The target is a C_GCAxxG_C_C family protein from Flavobacteriales.

Target sequence: MPISCASEVVKNMGGNDEEVIMASGFAGGLGLSGNACGALSAAIWMNSLRWLKNHDAKSSYTNPLATNTLKTFNEQTECEISCKKITGSCFNSIKDHAEFIKYGGCKRLMTVLAESSV

Starting nanobody, numbered sequentially like the target: QVQLQESGGGLVQAGGSLRLTCALSERVSSDSALGWFRQPPGKEREFVASLYVRYGYPHYTDSVKGRFTISRDNAENTLYLQMNSLKTEDTAVYYCAASRLGGYASTRAWDYWGQGTQVTVSS

This is the structural model for those sequences.
């Protein structure tokens, strides 16, 4: 199965197998469209799951874990959310994106996002 | 702290070629990225190409794919940018950069910068 930035972030945040697989849809800027960063989306999703498990099940646009993740992301990308602009490329295939990730693409960003919840 | 120095810039006609060189003062770790950015007149610095050191994996912005090649000579601690089929829109100051832990198109991902070398492509 192809590596994905979103799935690797969820894995590094301790997500279970189902969560890791489900996060793959965020990759490549939401389904390879080059739009919003999939690694960010996955990190916010995982942190929201963690927050709800440890607190009343109340919906919130903001929780401390997700808010910190977004702050870290904005510092790393100068508030740029677009995968196409962050990477400088809109990937034409799942294979091309997976190779970019496998060979170190976005490694710094993925690392800081996975660590930002703590 | 690694220091970076660009050379090889100049004036060239459209359709021509140039090879930029970046000398690094010391080796970088295998987790590092090396890269090229450019700043066109009146515009912000933009990503051109990167090389992830561990695997030698190149990544390019879409507008230069097929025309530019990033490469490295580990023995001489030197990064290159071969620029072919140059266009007037490639006119910019070109910067060499290094990151301690992978890099991407945001300038904040890059820890060390060279002084820049001017490339001018005339019609």

The structures and binding effects described here are model predictions, and experiments might show something different.

## Candidate 1: Arg100→Lys

With Arg100→Lys in CDR3, the nanobody was predicted to bind about as before. Neither version settled into a reliable pose, so there were no contacts to compare. The starting sequence remained the working design.

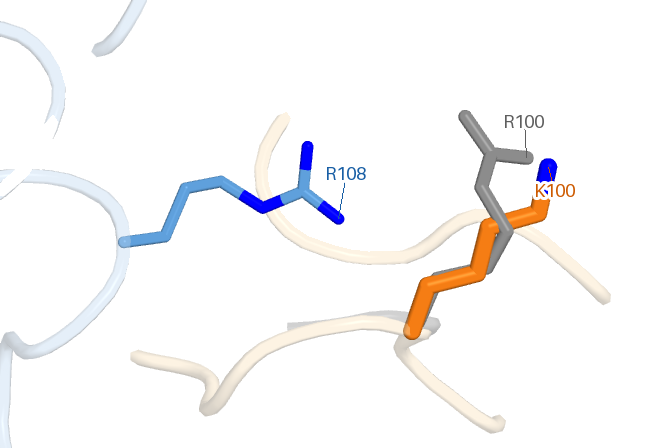
Arg100→Lys beside target Arg108, with the old side chain in gray, the new one in orange and target residues in blue. Only one of the repeated predictions is pictured each time, with dashes for its possible hydrogen bonds; the text counts only contacts that most of the models share.

## Candidate 2: Thr107→Arg and Arg108→Lys

For the CDR3 pair Thr107→Arg and Arg108→Lys, the prediction was improved binding. A defined pose emerged, in which Arg107 formed a salt bridge with target Glu78 and Lys108 lay against target Gln76 and Glu78. An added positive charge plausibly suited this acidic patch, though the pair alone could not apportion credit. Both changes were kept.

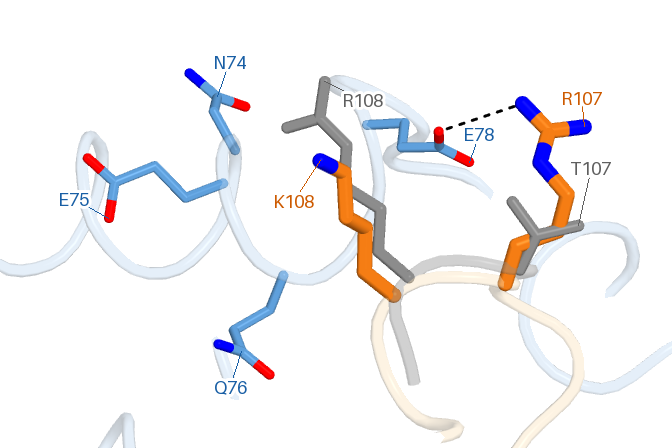
Thr107→Arg and Arg108→Lys with target Asn74, Glu75, Gln76 and Glu78.

## Candidate 3: Leu101→Tyr and Asp111→Tyr

With Leu101→Tyr and Asp111→Tyr in CDR3, the target was expected to be held far more weakly. Leu101 had rested against target Lys107, Arg108 and Thr111, while Asp111 made a salt bridge with that arginine. The variant had no dependable pose. Crowding, the lost charge or both could have been responsible, and neither change was kept.

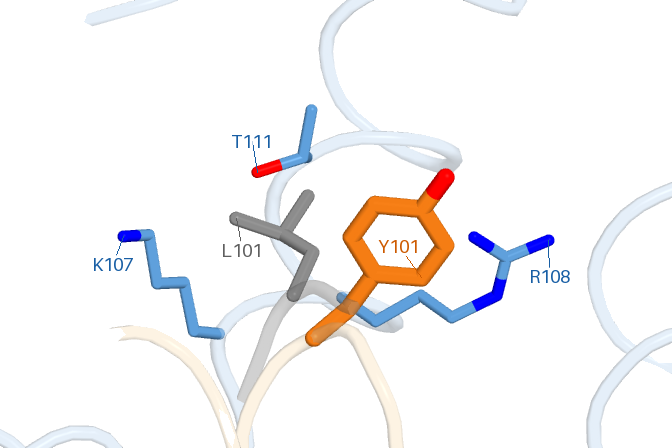
Leu101→Tyr with target Lys107, Arg108 and Thr111.

## Candidate 4: Lys108→Ile and Asp111→Pro

In the Lys108→Ile and Asp111→Pro variant, the modelled hold was much weaker, and the pair was discarded. No convincing pose remained. Isoleucine replaced a lysine touching the polar target residues Gln76 and Glu78, while proline removed the salt bridge to target Arg108 and may have distorted CDR3. Losing Asp111 was common to this candidate and the previous one, but was never tested alone.

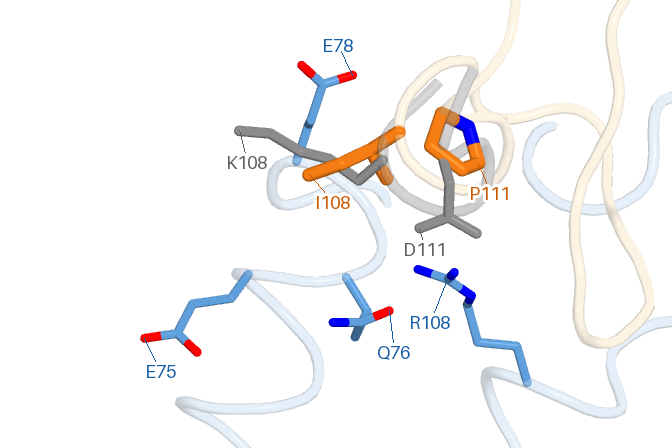
Lys108→Ile and Asp111→Pro with target Glu75, Gln76, Glu78 and Arg108.

## Candidate 5: Lys108→Arg

Once Lys108→Arg restored the original residue, predicted binding stayed about the same. Arginine kept the contacts with target Gln76 and Glu78 and added a hydrogen bond to the backbone of target Glu75, without apparent benefit. This pointed to Thr107→Arg as the source of the earlier gain. Lys108 stayed.

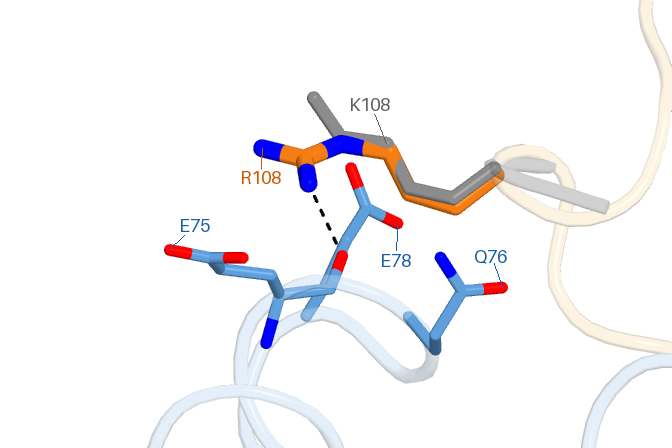
Lys108→Arg with target Glu75, Gln76 and Glu78.

## Candidate 6: Ser106→Arg

The computed verdict on Ser106→Arg in CDR3 was stronger binding, and it joined the working design. Serine had hydrogen-bonded to the backbone of target Gln76. Arginine instead bonded to the backbone of target Thr77, lay along Thr77, Glu80 and Ile86, and formed a salt bridge with Glu78. Its length and charge seemed well matched to this partly greasy, partly acidic surface.

Nearby, binder Arg107 gained a backbone hydrogen bond to target Glu78, and Ser99 a hydrogen bond to target Arg108. Binder Ala105 lost its packing against target Ile86, and Ala109 its backbone bond to target Arg108.

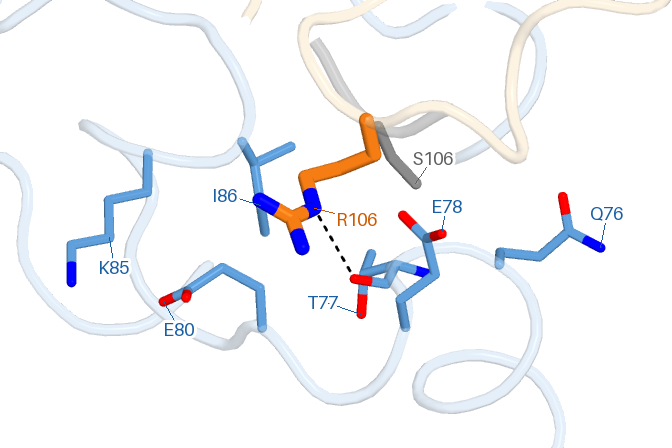
Ser106→Arg with target Gln76, Thr77, Glu78, Glu80, Lys85 and Ile86.

## Candidate 7: Tyr57→Phe and Ser99→Ile

Adopting Tyr57→Phe in CDR2 and Ser99→Ile in CDR3 was predicted to loosen binding greatly. Tyr57 had nestled against target Glu99, Phe100 and Tyr103, and Ser99 had hydrogen-bonded to target Arg108. Each change removed a hydroxyl, and isoleucine also added bulk. With no trustworthy pose left, the blame could not be divided, and both were dropped.

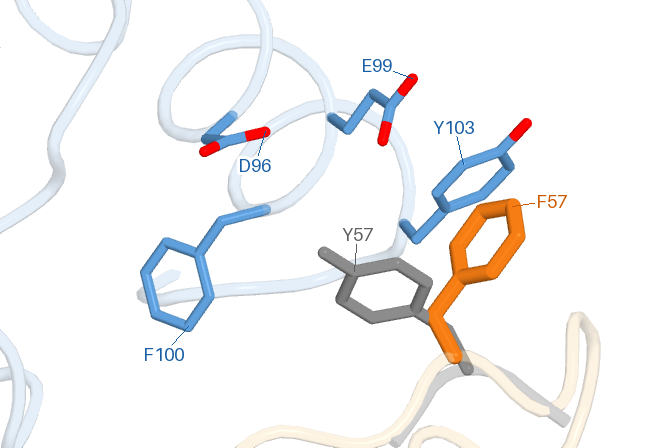
Tyr57→Phe, laid onto the earlier design's pose, with target Asp96, Glu99, Phe100 and Tyr103.

## Candidate 8: Tyr104→His and Arg106→Lys

With Tyr104→His and Arg106→Lys in CDR3, the computed grip was weaker. Histidine hydrogen-bonded to the backbone of target Ile86 rather than Gln76, and still touched Ile86 and Cys106 but no longer Leu109. Lysine covered much the same surface as arginine, but lacked the salt bridge to target Glu78 and the bond to Thr77. New backbone bonds from binder Gly103 and Lys108 apparently did not compensate. Either change could have hurt, and neither was retained.

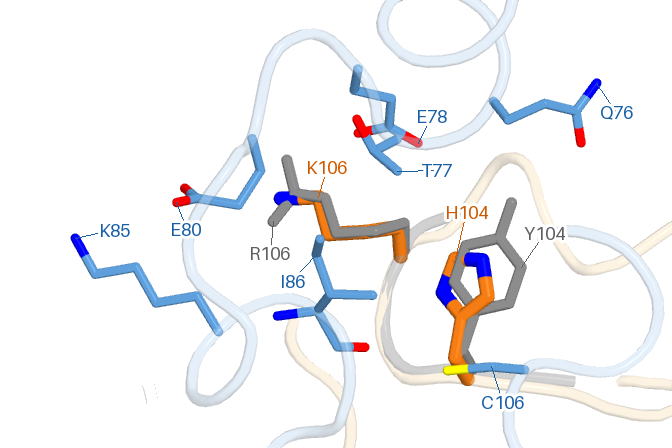
Tyr104→His and Arg106→Lys with target Gln76, Thr77, Glu78, Glu80, Lys85, Ile86 and Cys106.

## Candidate 9: Arg106→Asp

Once Arg106→Asp was made, the nanobody was predicted to bind far more loosely, and no stable pose was found. A short acidic side chain could not replace arginine's salt bridge and was probably repelled by target Glu78 and Glu80. Arg106 stayed.

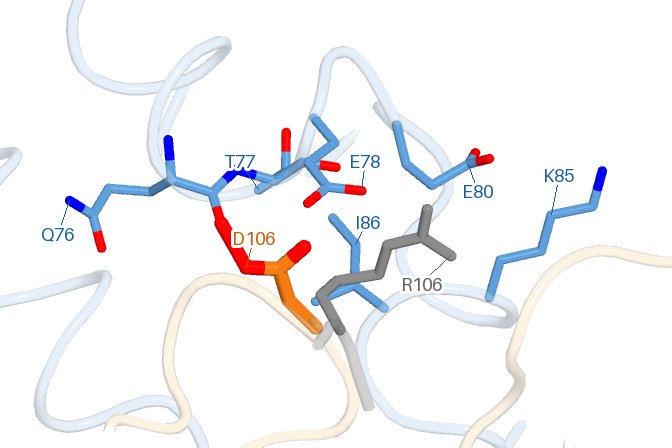
Arg106→Asp with target Gln76, Thr77, Glu78, Glu80, Lys85 and Ile86.

## Candidate 10: Arg100→Thr

For Arg100→Thr, the prediction was weakened binding. Binder Arg100 had sat close to the like charge of target Arg108. Threonine replaced that apparent repulsion with a hydrogen bond, and binder Leu101 gained contact with target Thr111. These favorable-looking contacts did not explain the result, and Arg100 was kept.

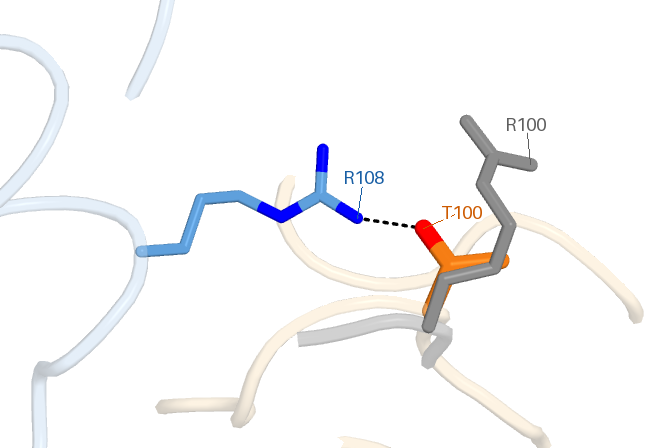
Arg100→Thr with target Arg108.

## Candidate 11: Pro58→Ala

With Pro58→Ala in CDR2, the target was expected to be held more tightly, and the change was carried forward. Neither residue touched the target consistently. Elsewhere, binder Tyr52 shifted from target Tyr103 to Gly105, Asp31 lost a salt bridge to target Lys107, and Tyr104 lost contact with target Cys106. The contacts offered no clear explanation, although removing proline may have let the loop settle differently.

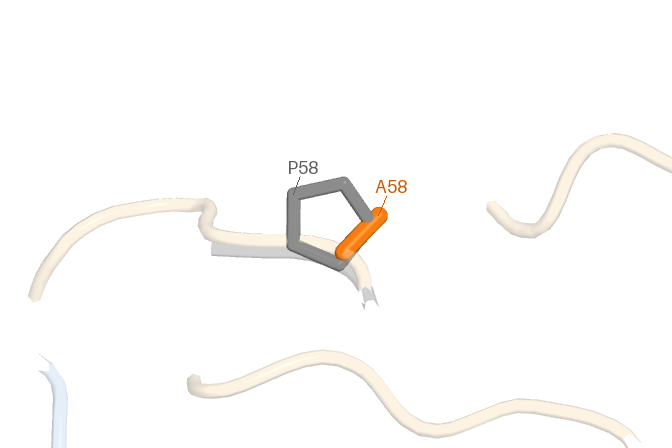
Pro58→Ala, with no target residue close enough to be drawn.

## Candidate 12: Tyr104→Leu

In the Tyr104→Leu variant, the predicted hold was weaker. Leucine kept the packing against target Ile86 and Leu109 and added Cys106, but the hydrogen bond to the Gln76 backbone disappeared, as did binder Lys108's contact with that residue. Histidine had lost the same bond, suggesting that tyrosine's long reach to a polar partner mattered. Tyr104 remained.

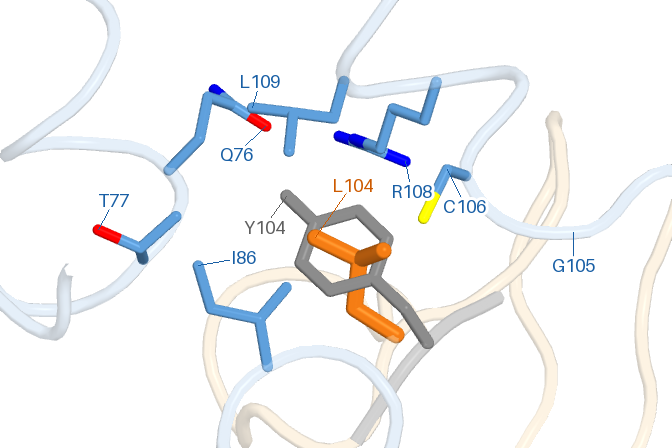
Tyr104→Leu with target Gln76, Thr77, Ile86, Gly105, Cys106, Arg108 and Leu109.

## Candidate 13: Arg106→Gly

After Arg106→Gly, modelled binding was far looser. Glycine only grazed target Ile86 and may also have made the loop floppier. Binder Arg107 traded its backbone bond to target Glu78 for a salt bridge, and Tyr104 and Ala105 gained some packing, but this evidently could not replace the missing side chain. The change was set aside.

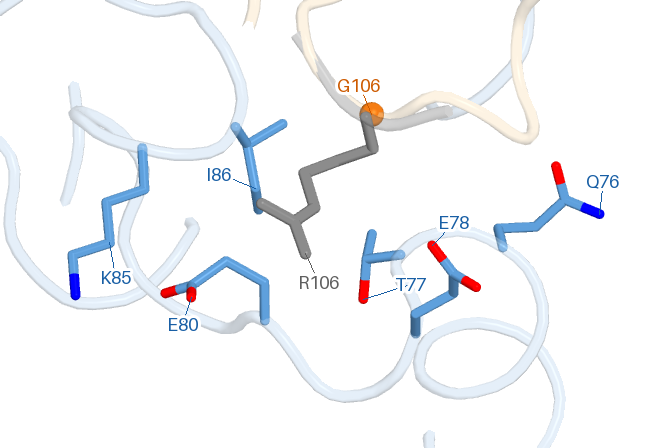
Arg106→Gly with target Gln76, Thr77, Glu78, Glu80, Lys85 and Ile86.

## Candidate 14: Arg106→Tyr

The prediction for Arg106→Tyr was much weaker binding, so arginine stayed. The ring still covered target Thr77, Glu80 and Ile86, but the Glu78 salt bridge and Thr77 hydrogen bond were gone, along with binder Arg107's backbone bond. Binder Tyr52 and Tyr104 picked up contacts, yet filling the space seemed insufficient without arginine's polar interactions.

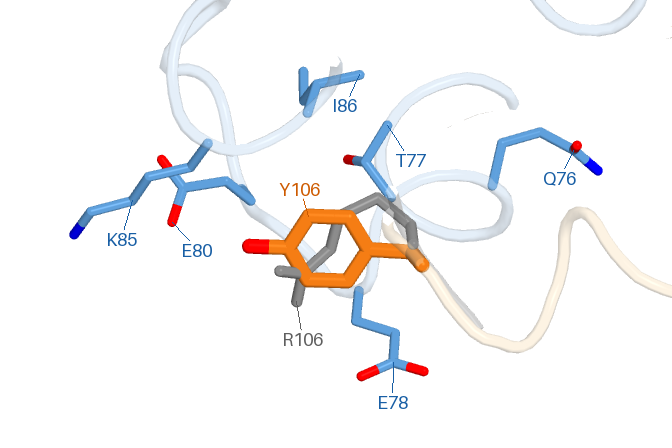
Arg106→Tyr with target Gln76, Thr77, Glu78, Glu80, Lys85 and Ile86.

## Candidate 15: Lys108→Asn

With Lys108→Asn, the target was expected to be held about equally tightly. Asparagine gave up target Gln76 but still touched Glu78, bonding to it through its own backbone, and also hydrogen-bonded to the backbone of target Glu75. Positive charge therefore looked dispensable here. With nothing gained, Lys108 was retained.

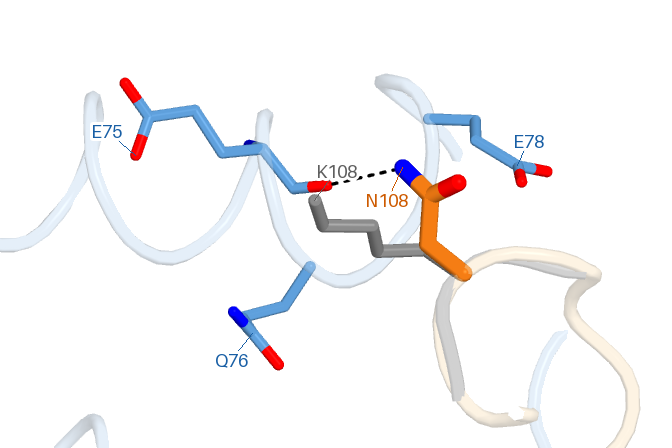
Lys108→Asn with target Glu75, Gln76 and Glu78.

## Candidate 16: Gly102→Arg

In the Gly102→Arg variant, the computed hold was far weaker, with no credible pose. This CDR3 glycine had only brushed target Gly104 and Arg108. Arginine may have been too bulky, been repelled by the target's arginine, or disturbed a turn that needed glycine. It was not adopted.

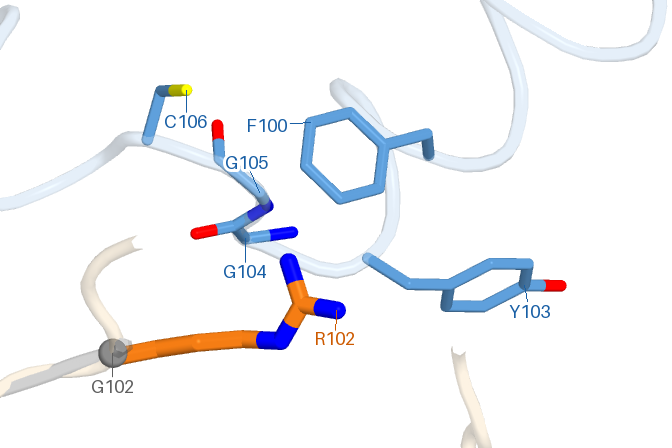
Gly102→Arg with target Phe100, Tyr103, Gly104, Gly105 and Cys106.

## The final design

The best design was candidate 11, carrying Pro58→Ala, Ser106→Arg, Thr107→Arg and Arg108→Lys. It had a confidently modelled interface and was predicted to bind far better than the start.

Final sequence: QVQLQESGGGLVQAGGSLRLTCALSERVSSDSALGWFRQPPGKEREFVASLYVRYGYAHYTDSVKGRFTISRDNAENTLYLQMNSLKTEDTAVYYCAASRLGGYARRKAWDYWGQGTQVTVSS

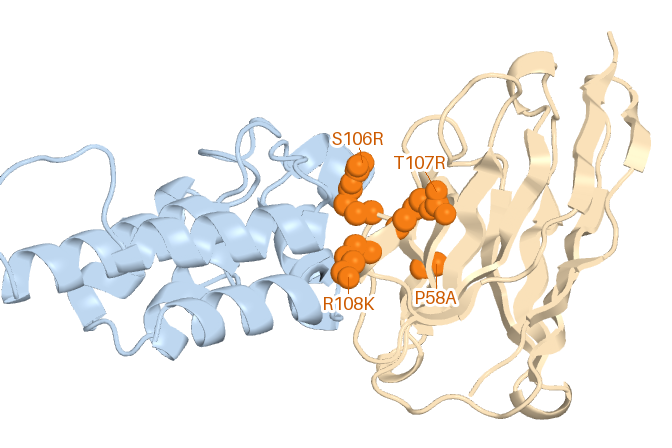
The final complex, with the target in pale blue, the binder in pale orange and side chains that differ from the start as orange spheres.

## What the target wants

The predictions favored CDR3 arginines at 106 and 107, facing the acidic patch around target Glu78. Position 106 appeared to need reach, charge and hydrogen bonding together, while 108 accepted lysine, arginine or asparagine. At 104 they favored tyrosine, which packed against target Ile86 and Leu109 while bonding to the Gln76 backbone.

Around target Arg108, the preferred designs kept a small polar Ser99, an aliphatic Leu101 and an acidic Asp111, although these were only changed in pairs. CDR2 tyrosines 52, 55 and 57 covered the region of target Phe100 and Tyr103, with alanine preferred to proline at 58. Binder His59, Thr61 and Asp62 added untested hydrogen bonds along the target loop from Thr87 to Cys90.

The predictions argued against aspartate, glycine or tyrosine at binder position 106, leucine at 104 and arginine at 102. They also disfavored replacing Arg100 with threonine, however awkward its charge looked.